# Minibinder substitutions against an Enterococcus FeS cluster biogenesis protein

The starting design was a 90-residue minibinder that laid one strand alongside its target, an FeS cluster biogenesis domain-containing protein from Enterococcus. All structures and effects on binding described here were computed, not measured.

Starting design: SAENLSGEEMARLKRIHDELVERVKEELRKAGDRFVFDGVNIYQLLGEVNFIIKAFDRRTGLKAALLSDRDTADAIMEEFKRFLAALLRQ

Target: MMELKMSQAVINKLEGYHSNEGTLLLDLDDGVGPYSKLGICSLDTSFRFLLVSDKEVPAPYTITLSSAVGPIYIKDYTANYFDQEPKLNLNERFQSIILETESGVVDRNVEIIDLRKQSF

Co-folded model of the target and the binder:
Amino acid sequence: MMELKMSQAVINKLEGYHSNEGTLLLDLDDGVGPYSKLGICSLDTSFRFLLVSDKEVPAPYTITLSSAVGPIYIKDYTANYFDQEPKLNLNERFQSIILETESGVVDRNVEIIDLRKQSF
Amino acid sequence: SAENLSGEEMARLKRIHDELVERVKEELRKAGDRFVFDGVNIYQLLGEVNFIIKAFDRRTGLKAALLSDRDTADAIMEEFKRFLAALLRQ
């Protein structure tokens, strides 16, 4: 099982969303899958954490990354982005999450999007 | 998988999106400077169209987000106003 390493600052940020109380996806924003964004298509490689209520993650989220915050599910065809020592760090100045590998920066701003139903 | 919506339905969703952007900005402005508008997106979640309204919360350093499955701007804005009021009480 591939590990997604992350700095303590990233751990703290994900814990601020109470990510352990839901299911955490790391999703390529490519318009594919059951949690897809409509209408505005990004041409750049863009990942985001999606936090969902579903306990069972549907296809294509069939690959699991281990991490300090628990399992993270990715779409199977995106696995190549995580081949070479993937890690997350926080840019403290801009408070943006950076996804890197040994090959370089994959994404300079991994957004966290909470898609869980709110009660208020 | 990508939504198979007609061009007519996509245009309708875009009109709702554009209206939400303007109305949410105004509500956040009236609420002071705690929240910074961070966009409106349209998602297909397990086959259902949802709008997500995002705002950065300066007090927590996190994004607040409202997920709505309502299908008119007025209905979504009623939910947003209640959501915002609840956040401001925290």
């Amino acid at each position: 099982m591939m590990e997604l390493k992350m700095s303590q600052a990233v751990i703290n940020k994900l814990e601020g969303y109470h990510s352990n109380e839901g299911t955490l996806l790391l999703d390529l924003d490519d318009g594919v899958g059951p949690y897809s964004k409509l209408g505005i298509c990004s041409l750049d490689t863009s990942f985001r954490f999606l936090l969902v209520s579903d306990k069972e993650v549907p296809a294509p989220y069939t690959i699991t990354l281990s991490s300090a915050v628990g399992p993270i599910y990715i779409k199977d065809y995106t696995a190549n982005y995580f081949d070479q020592e993937p890690k997350l760090n926080l840019n403290e100045r801009f408070q943006s999450i950076i996804l890197e590998t040994e090959s370089g920066v994959v994404d300079r701003n991994v957004e966290i999007i909470d898609l869980r139903k709110q009660s208020f | 998988s990508a939504e198979n919506l007609s061009g007519e339905e996509m245009a309708r969703l875009k009109r709702i999106h554009d209206e939400l952007v303007e109305r949410v900005k105004e509500e956040l402005r009236k609420a002071g400077d705690r929240f910074v508008f961070d966009g409106v997106n349209i998602y297909q979640l397990l086959g259902e169209v949802n709008f997500i309204i995002k705002a950065f919360d300066r007090r927590t350093g996190l994004k607040a987000a409202l997920l709505s499955d309502r299908d008119t701007a007025d209905a979504i804005m009623e939910e947003f106003k209640r959501f915002l009021a609840a956040l401001l009480r925290q």

Binder Ile42, Gln44 and Leu46, in and just after the first strand, paired backbone to backbone with target Leu38, Ser36 and Pro34. The binder's third strand ran past target Tyr17, Glu111 and Leu115, and its second helix met target Phe120. All substitutions below were made in the binder.

1. Y43W was predicted to be severely damaging. In the first strand, Tyr43 had rested against target Ser36, Lys37, Arg48 and Leu115 and hydrogen-bonded to the arginine. The variant could not be placed reliably. Tryptophan lacks the hydroxyl and may have been too bulky for this site.

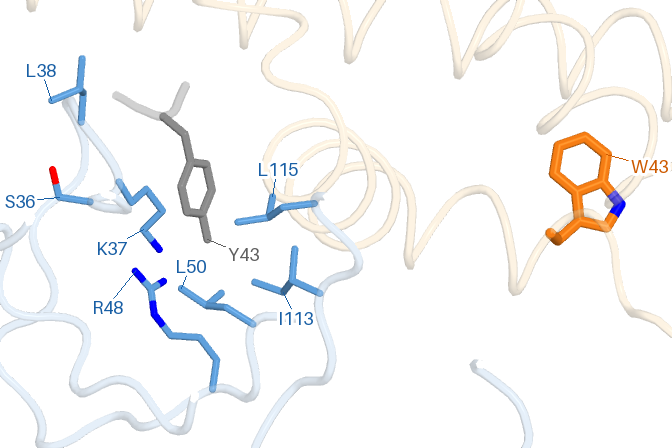
Y43W overlaid on the earlier pose, with the old side chain gray, the new one orange and target residues, including Lys37, Arg48 and Leu115, blue. In every panel, a dashed line is a polar contact in that particular model; some don't hold up in repeat predictions, and the text doesn't count them.

2. The calculation strongly disfavored L45A. Leu45, also in the first strand, had leaned on target Tyr35, and no dependable binding geometry emerged with alanine. A methyl group was probably too small to cover the aromatic ring.

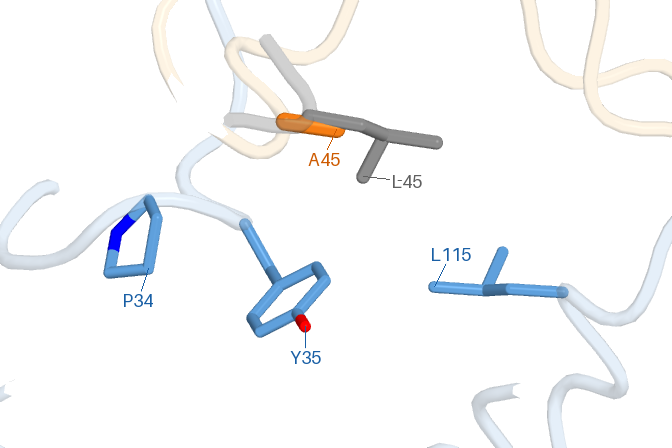
L45A beside target Pro34, Tyr35 and Leu115.

3. Q44N/I52L was predicted to destabilize the complex greatly. Gln44 had paired with target Ser36 and touched target Leu38, while Ile52 in the second strand only grazed target Ile113, Asp114 and Leu115. The variant's placement was uncertain, and this trial alone could not separate the two substitutions.

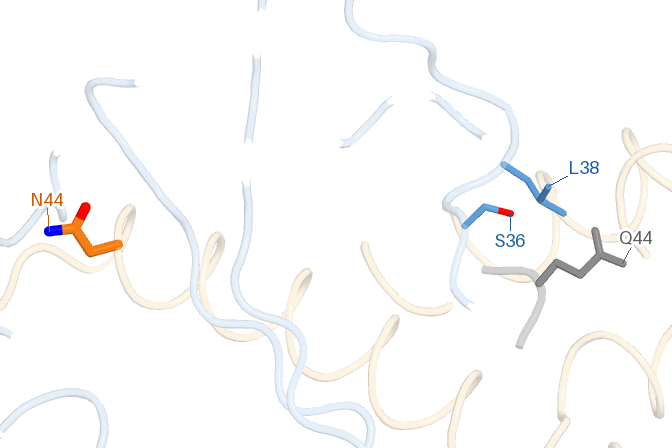
Q44N overlaid on the earlier pose, near target Ser36 and Leu38.

4. Q44N alone was strongly favored by the calculation and became the best design so far. The shorter amide kept the backbone bond to target Ser36 and the contact with target Leu38, so the contacts did not explain the gain. The comparison implicated I52L in the previous loss.

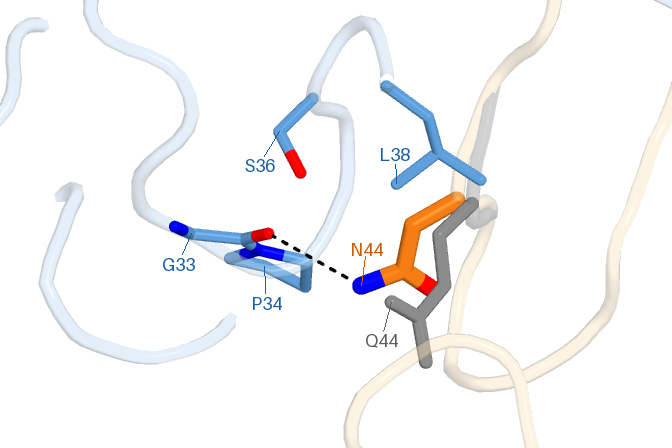
Q44N with target Gly33, Pro34, Ser36 and Leu38.

5. L45V was predicted to be advantageous and was carried forward with Q44N. Valine sat against target Tyr35, as leucine had. Its branching at the beta carbon suits strands, so it may have steadied the pairing strand while offering more nonpolar surface than alanine.

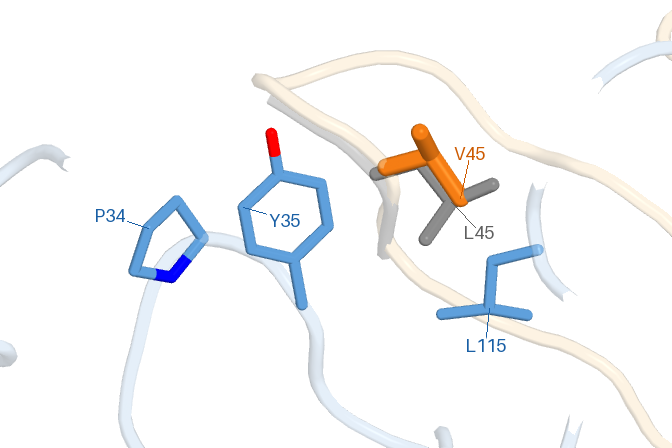
L45V next to target Pro34, Tyr35 and Leu115.

6. N41E/A65H was predicted to stabilize the complex, and both substitutions joined the best design so far. In the first strand, Glu41 kept asparagine's contact with target Lys37 and added a salt bridge to target Arg48, though it lay near the like-charged target Glu111. In the third strand, where alanine had made only glancing contact, His65 hydrogen-bonded to the backbone of target Ile112 and rested on target Ile113 and Asp114. Binder Tyr43 also gained contact with target Tyr35 and Leu50. Either substitution, or both, could have supplied the benefit.

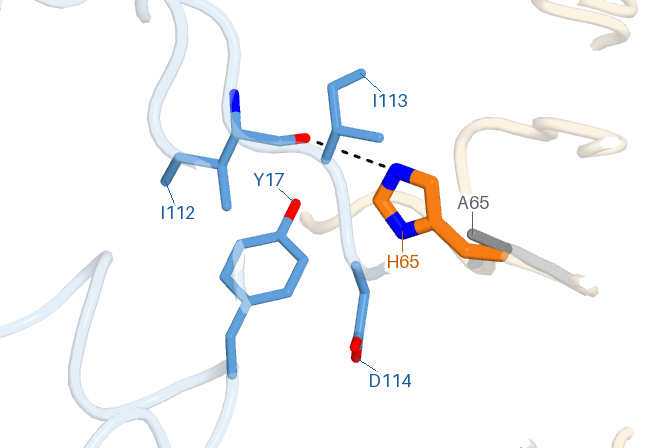
A65H among target Tyr17, Ile112, Ile113 and Asp114.

7. V45Y was predicted to be tolerated, with no clear gain, so valine stayed. Tyrosine retained the contact with target Tyr35, reached target Leu115 and hydrogen-bonded to target Asp54, while binder Tyr43 lost touch with target Leu50. Tyrosine also suits strands, which may explain why it could stand in for valine.

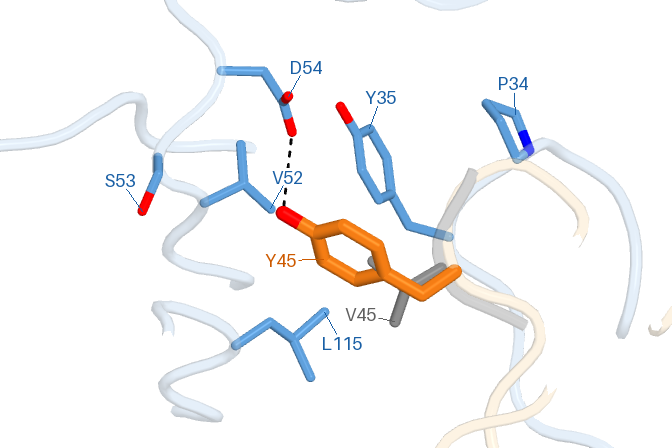
V45Y with target Tyr35, Asp54 and Leu115.

8. G47L was heavily disfavored by the calculation. Gly47, in the loop after the first strand, had only brushed target Pro34, yet the variant had no trustworthy placement. The loop may need a backbone conformation that glycine adopts much more readily than leucine.

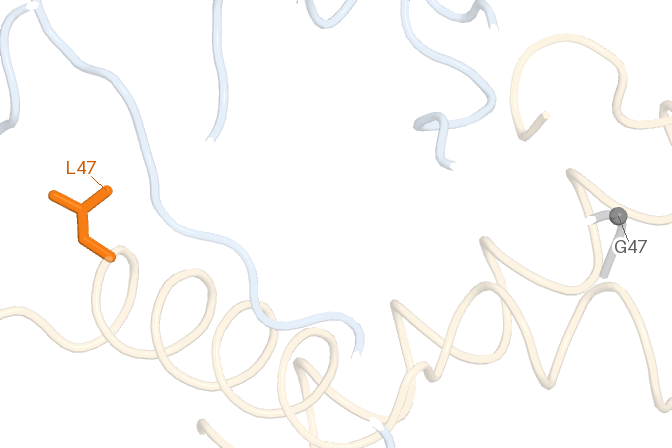
G47L overlaid on the earlier pose, with no target residue near enough to draw.

9. N44D/F83W left the predicted stability about the same and was not kept. Asp44 preserved the contacts with target Ser36 and Leu38 but lacked the hydrogen bond that Asn44 now made to the backbone of target Gly33. In the second helix, Phe83 had touched target Gln118 and Phe120, whereas tryptophan met only the latter.

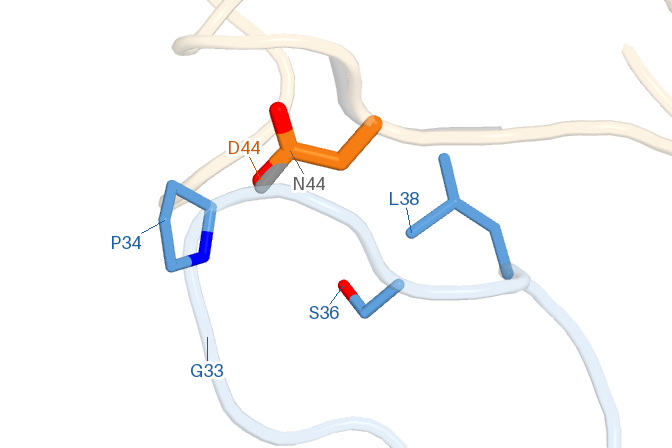
N44D beside target Gly33, Ser36 and Leu38.

10. I52W was predicted to be highly damaging. Where isoleucine had scarcely reached the target, tryptophan pressed on target Ile113 and hydrogen-bonded to the backbone of target Asp114. However, binder Glu41 lost its salt bridge to target Arg48, and binder Tyr43 exchanged target Tyr35 and Leu50 for Ile113. The large ring may have made its contacts at the expense of its neighbors.

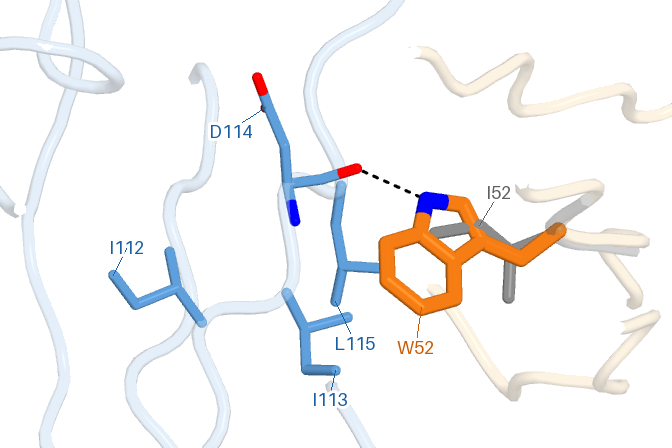
I52W near target Ile113, Asp114 and Leu115.

11. The calculation was indifferent to L67K, and leucine was retained in the third strand. Lysine still lay against target Leu115, presumably through its aliphatic stem, but touched target Arg116 in place of Lys117. Binder Asp69 lost its salt bridge to target Lys117, amid other small shifts, without an evident net cost.

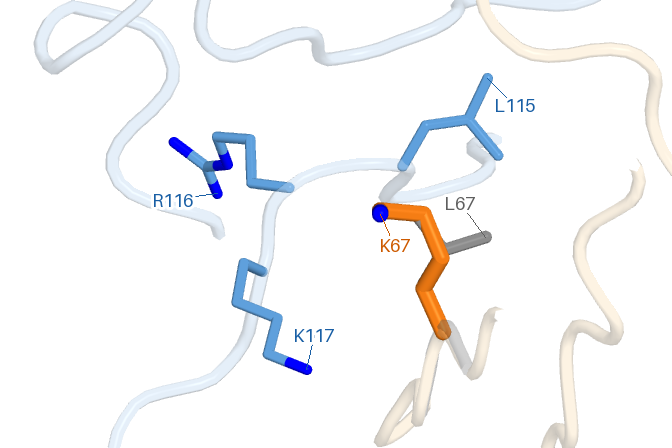
L67K alongside target Leu115, Arg116 and Lys117.

12. H65A/D69S was predicted to destabilize the complex. Ala65 gave up histidine's contacts with target Ile112, Ile113 and Asp114, making only a backbone hydrogen bond to target Gln118. In a binder loop, Ser69 replaced the salt bridge to target Lys117 with a hydrogen bond. Either loss could have contributed.

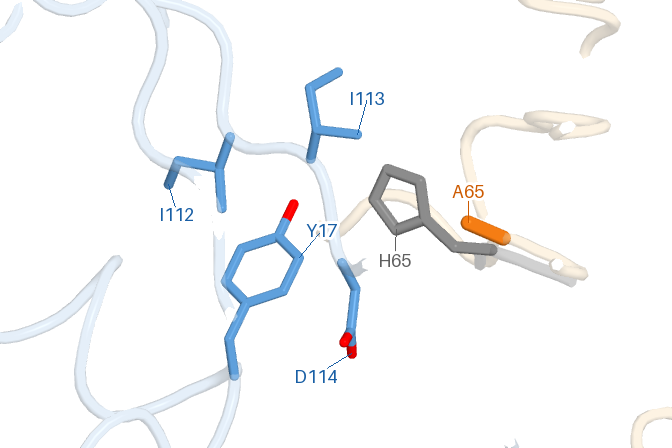
H65A with target Tyr17, Ile112, Ile113 and Asp114.

13. V45Y/I52V came out as neutral in the calculation and was not adopted. Tyr45 again added contacts with target Leu115 and Asp54, and Val52, like isoleucine, hardly reached the target. Since V45Y alone had been neutral, I52V appeared tolerated. Valine shares isoleucine's beta branching, which leucine and tryptophan lack, so that shape may matter to the binder's own sheet.

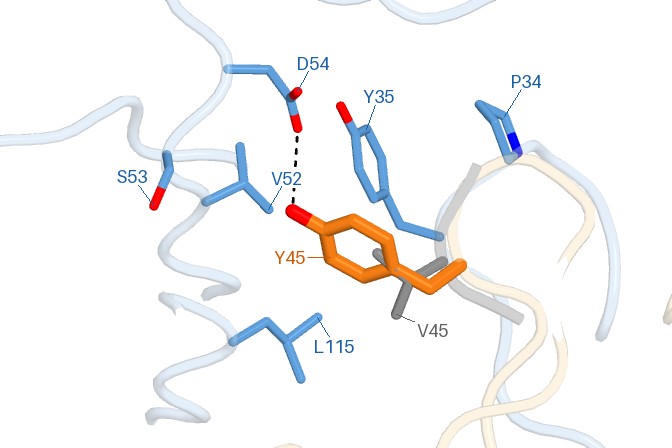
V45Y near target Tyr35, Asp54 and Leu115.

14. H65I/R82F was disfavored by the calculation. Ile65 still touched target Ile113 and gained a backbone bond to target Gln118, but lost histidine's interactions with target Ile112 and Asp114. In the second helix, Phe82 met target Phe120 as arginine had, while binder Phe83 lost contact with target Gln118. Isoleucine's lack of a polar group was a plausible cause, though neither substitution was tried alone.

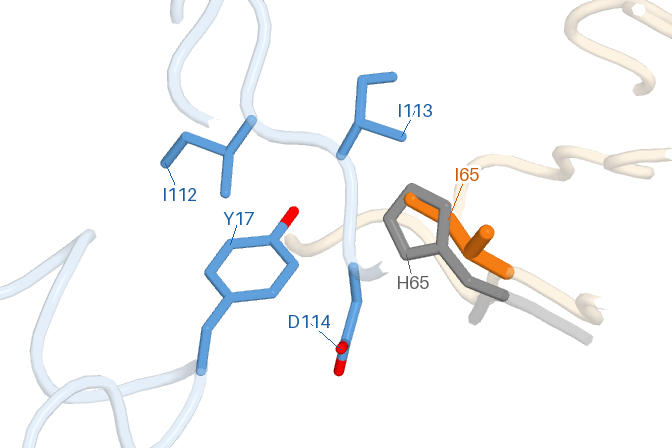
H65I beside target Ile112, Ile113 and Asp114.

15. K63D was predicted to be damaging. Lys63 in the third strand had formed a salt bridge with target Glu111. Aspartate kept the backbone bond to target Tyr17 and engaged that residue further, but the bridge was gone, and binder His65 lost its hold on target Ile112 and Asp114. A positive charge probably fits better beside the target's glutamate.

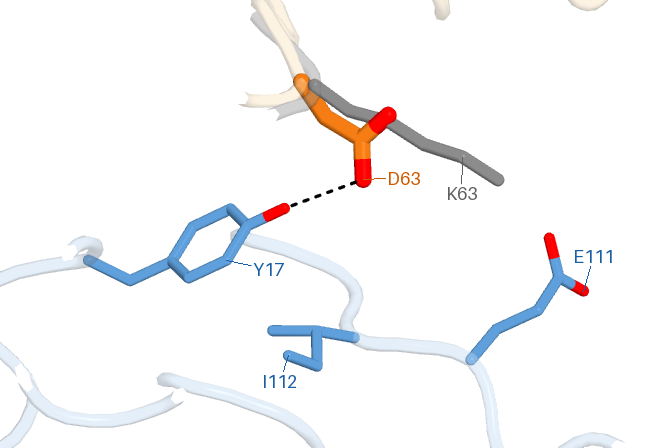
K63D with target Tyr17, Glu111 and Ile112.

16. With L62Y, the complex was predicted to be about as stable as before, and leucine remained. Both side chains lay against Gly16 and Tyr17 of a target helix, although binder Asn44 lost contact with target Leu38 in the variant. The ring and hydroxyl found no new partner from this third-strand position.

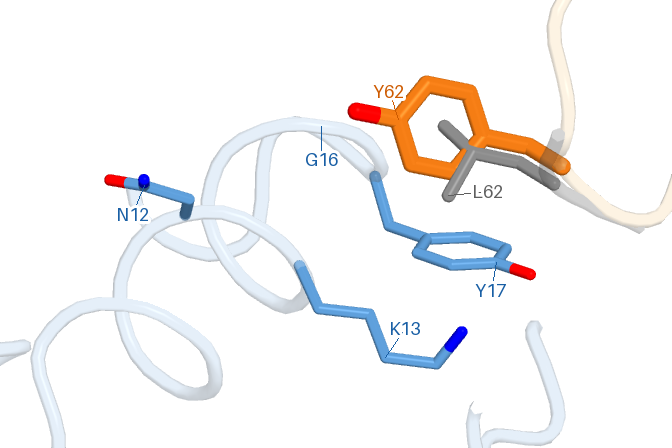
L62Y against target Lys13, Gly16 and Tyr17.

17. The calculation disfavored E41I/H65D. Ile41 lost the interactions with target Lys37 and Arg48 and only skimmed target Ile113. Asp65 traded histidine's contacts for a backbone bond to target Gln118, and binder Leu62 came away from the target helix. Removing a salt bridge and placing an acid near target Asp114 could each have hurt.

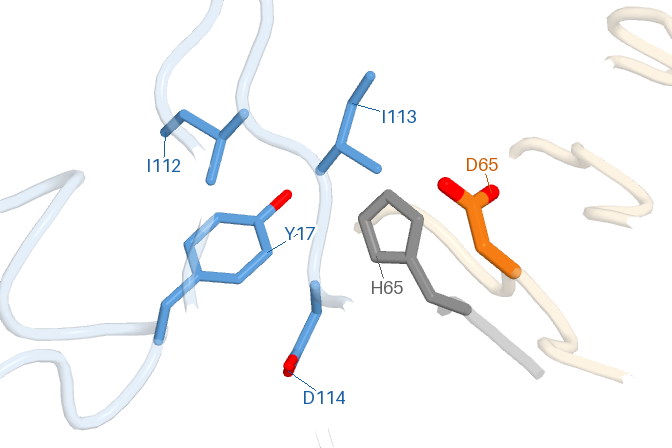
H65D among target Tyr17, Ile112, Ile113 and Asp114.

18. N44D alone was predicted to be tolerated but did not displace the best design so far. Pairing with target Ser36 and contact with target Leu38 persisted, so the lost hydrogen bond to target Gly33 seemed dispensable. By comparison, F83W had probably been near neutral in trial 9.

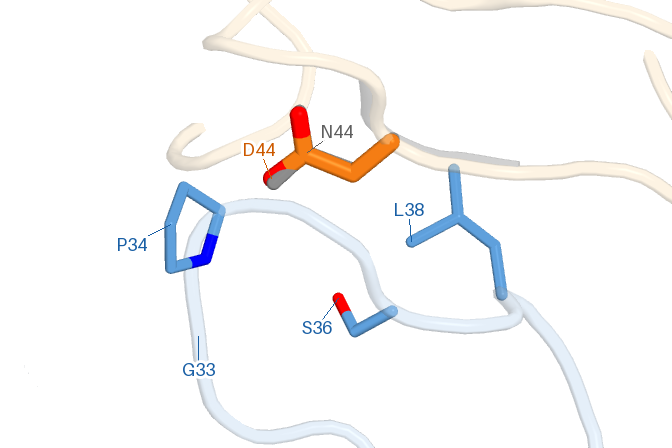
N44D with target Gly33, Pro34, Ser36 and Leu38.

The best design overall came from trial 6. It carried N41E/Q44N/L45V/A65H, was strongly favored over the start by the calculation, and had a confidently predicted interface.

Final design: SAENLSGEEMARLKRIHDELVERVKEELRKAGDRFVFDGVEIYNVLGEVNFIIKAFDRRTGLKAHLLSDRDTADAIMEEFKRFLAALLRQ

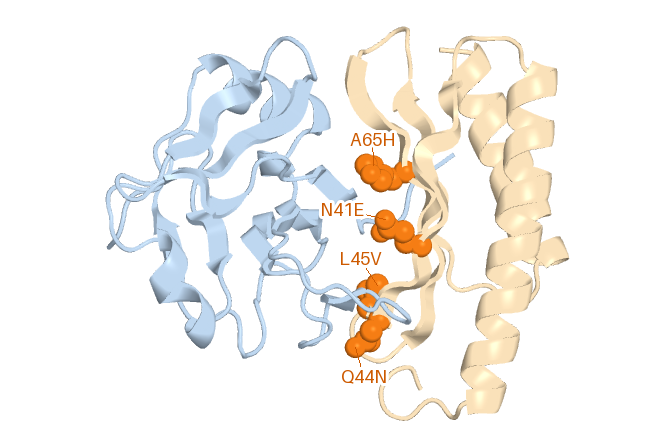
The final complex, with the target pale blue, the binder pale orange and side chains that differ from the start as orange spheres.

For this target, the predictions favored a binder strand paired with the target backbone from Pro34 to Leu38. Along that strand they preferred tyrosine at 43 facing target Arg48, a short polar asparagine or aspartate at 44, and valine or tyrosine at 45 over target Tyr35. They also favored binder Glu41 and His65 as a pair, reaching target Arg48 and the target Ile112 backbone, and a positive charge at binder position 63 beside target Glu111. Binder positions 62, 67 and 83 accepted the other large side chains tried.

The predictions argued against tryptophan at binder position 43, alanine at 45, an acid at 63 and leucine in place of the loop's Gly47, as well as every combination that removed His65. At binder position 52 they favored beta-branched isoleucine or valine over leucine or tryptophan, even though tryptophan made more contact with the target.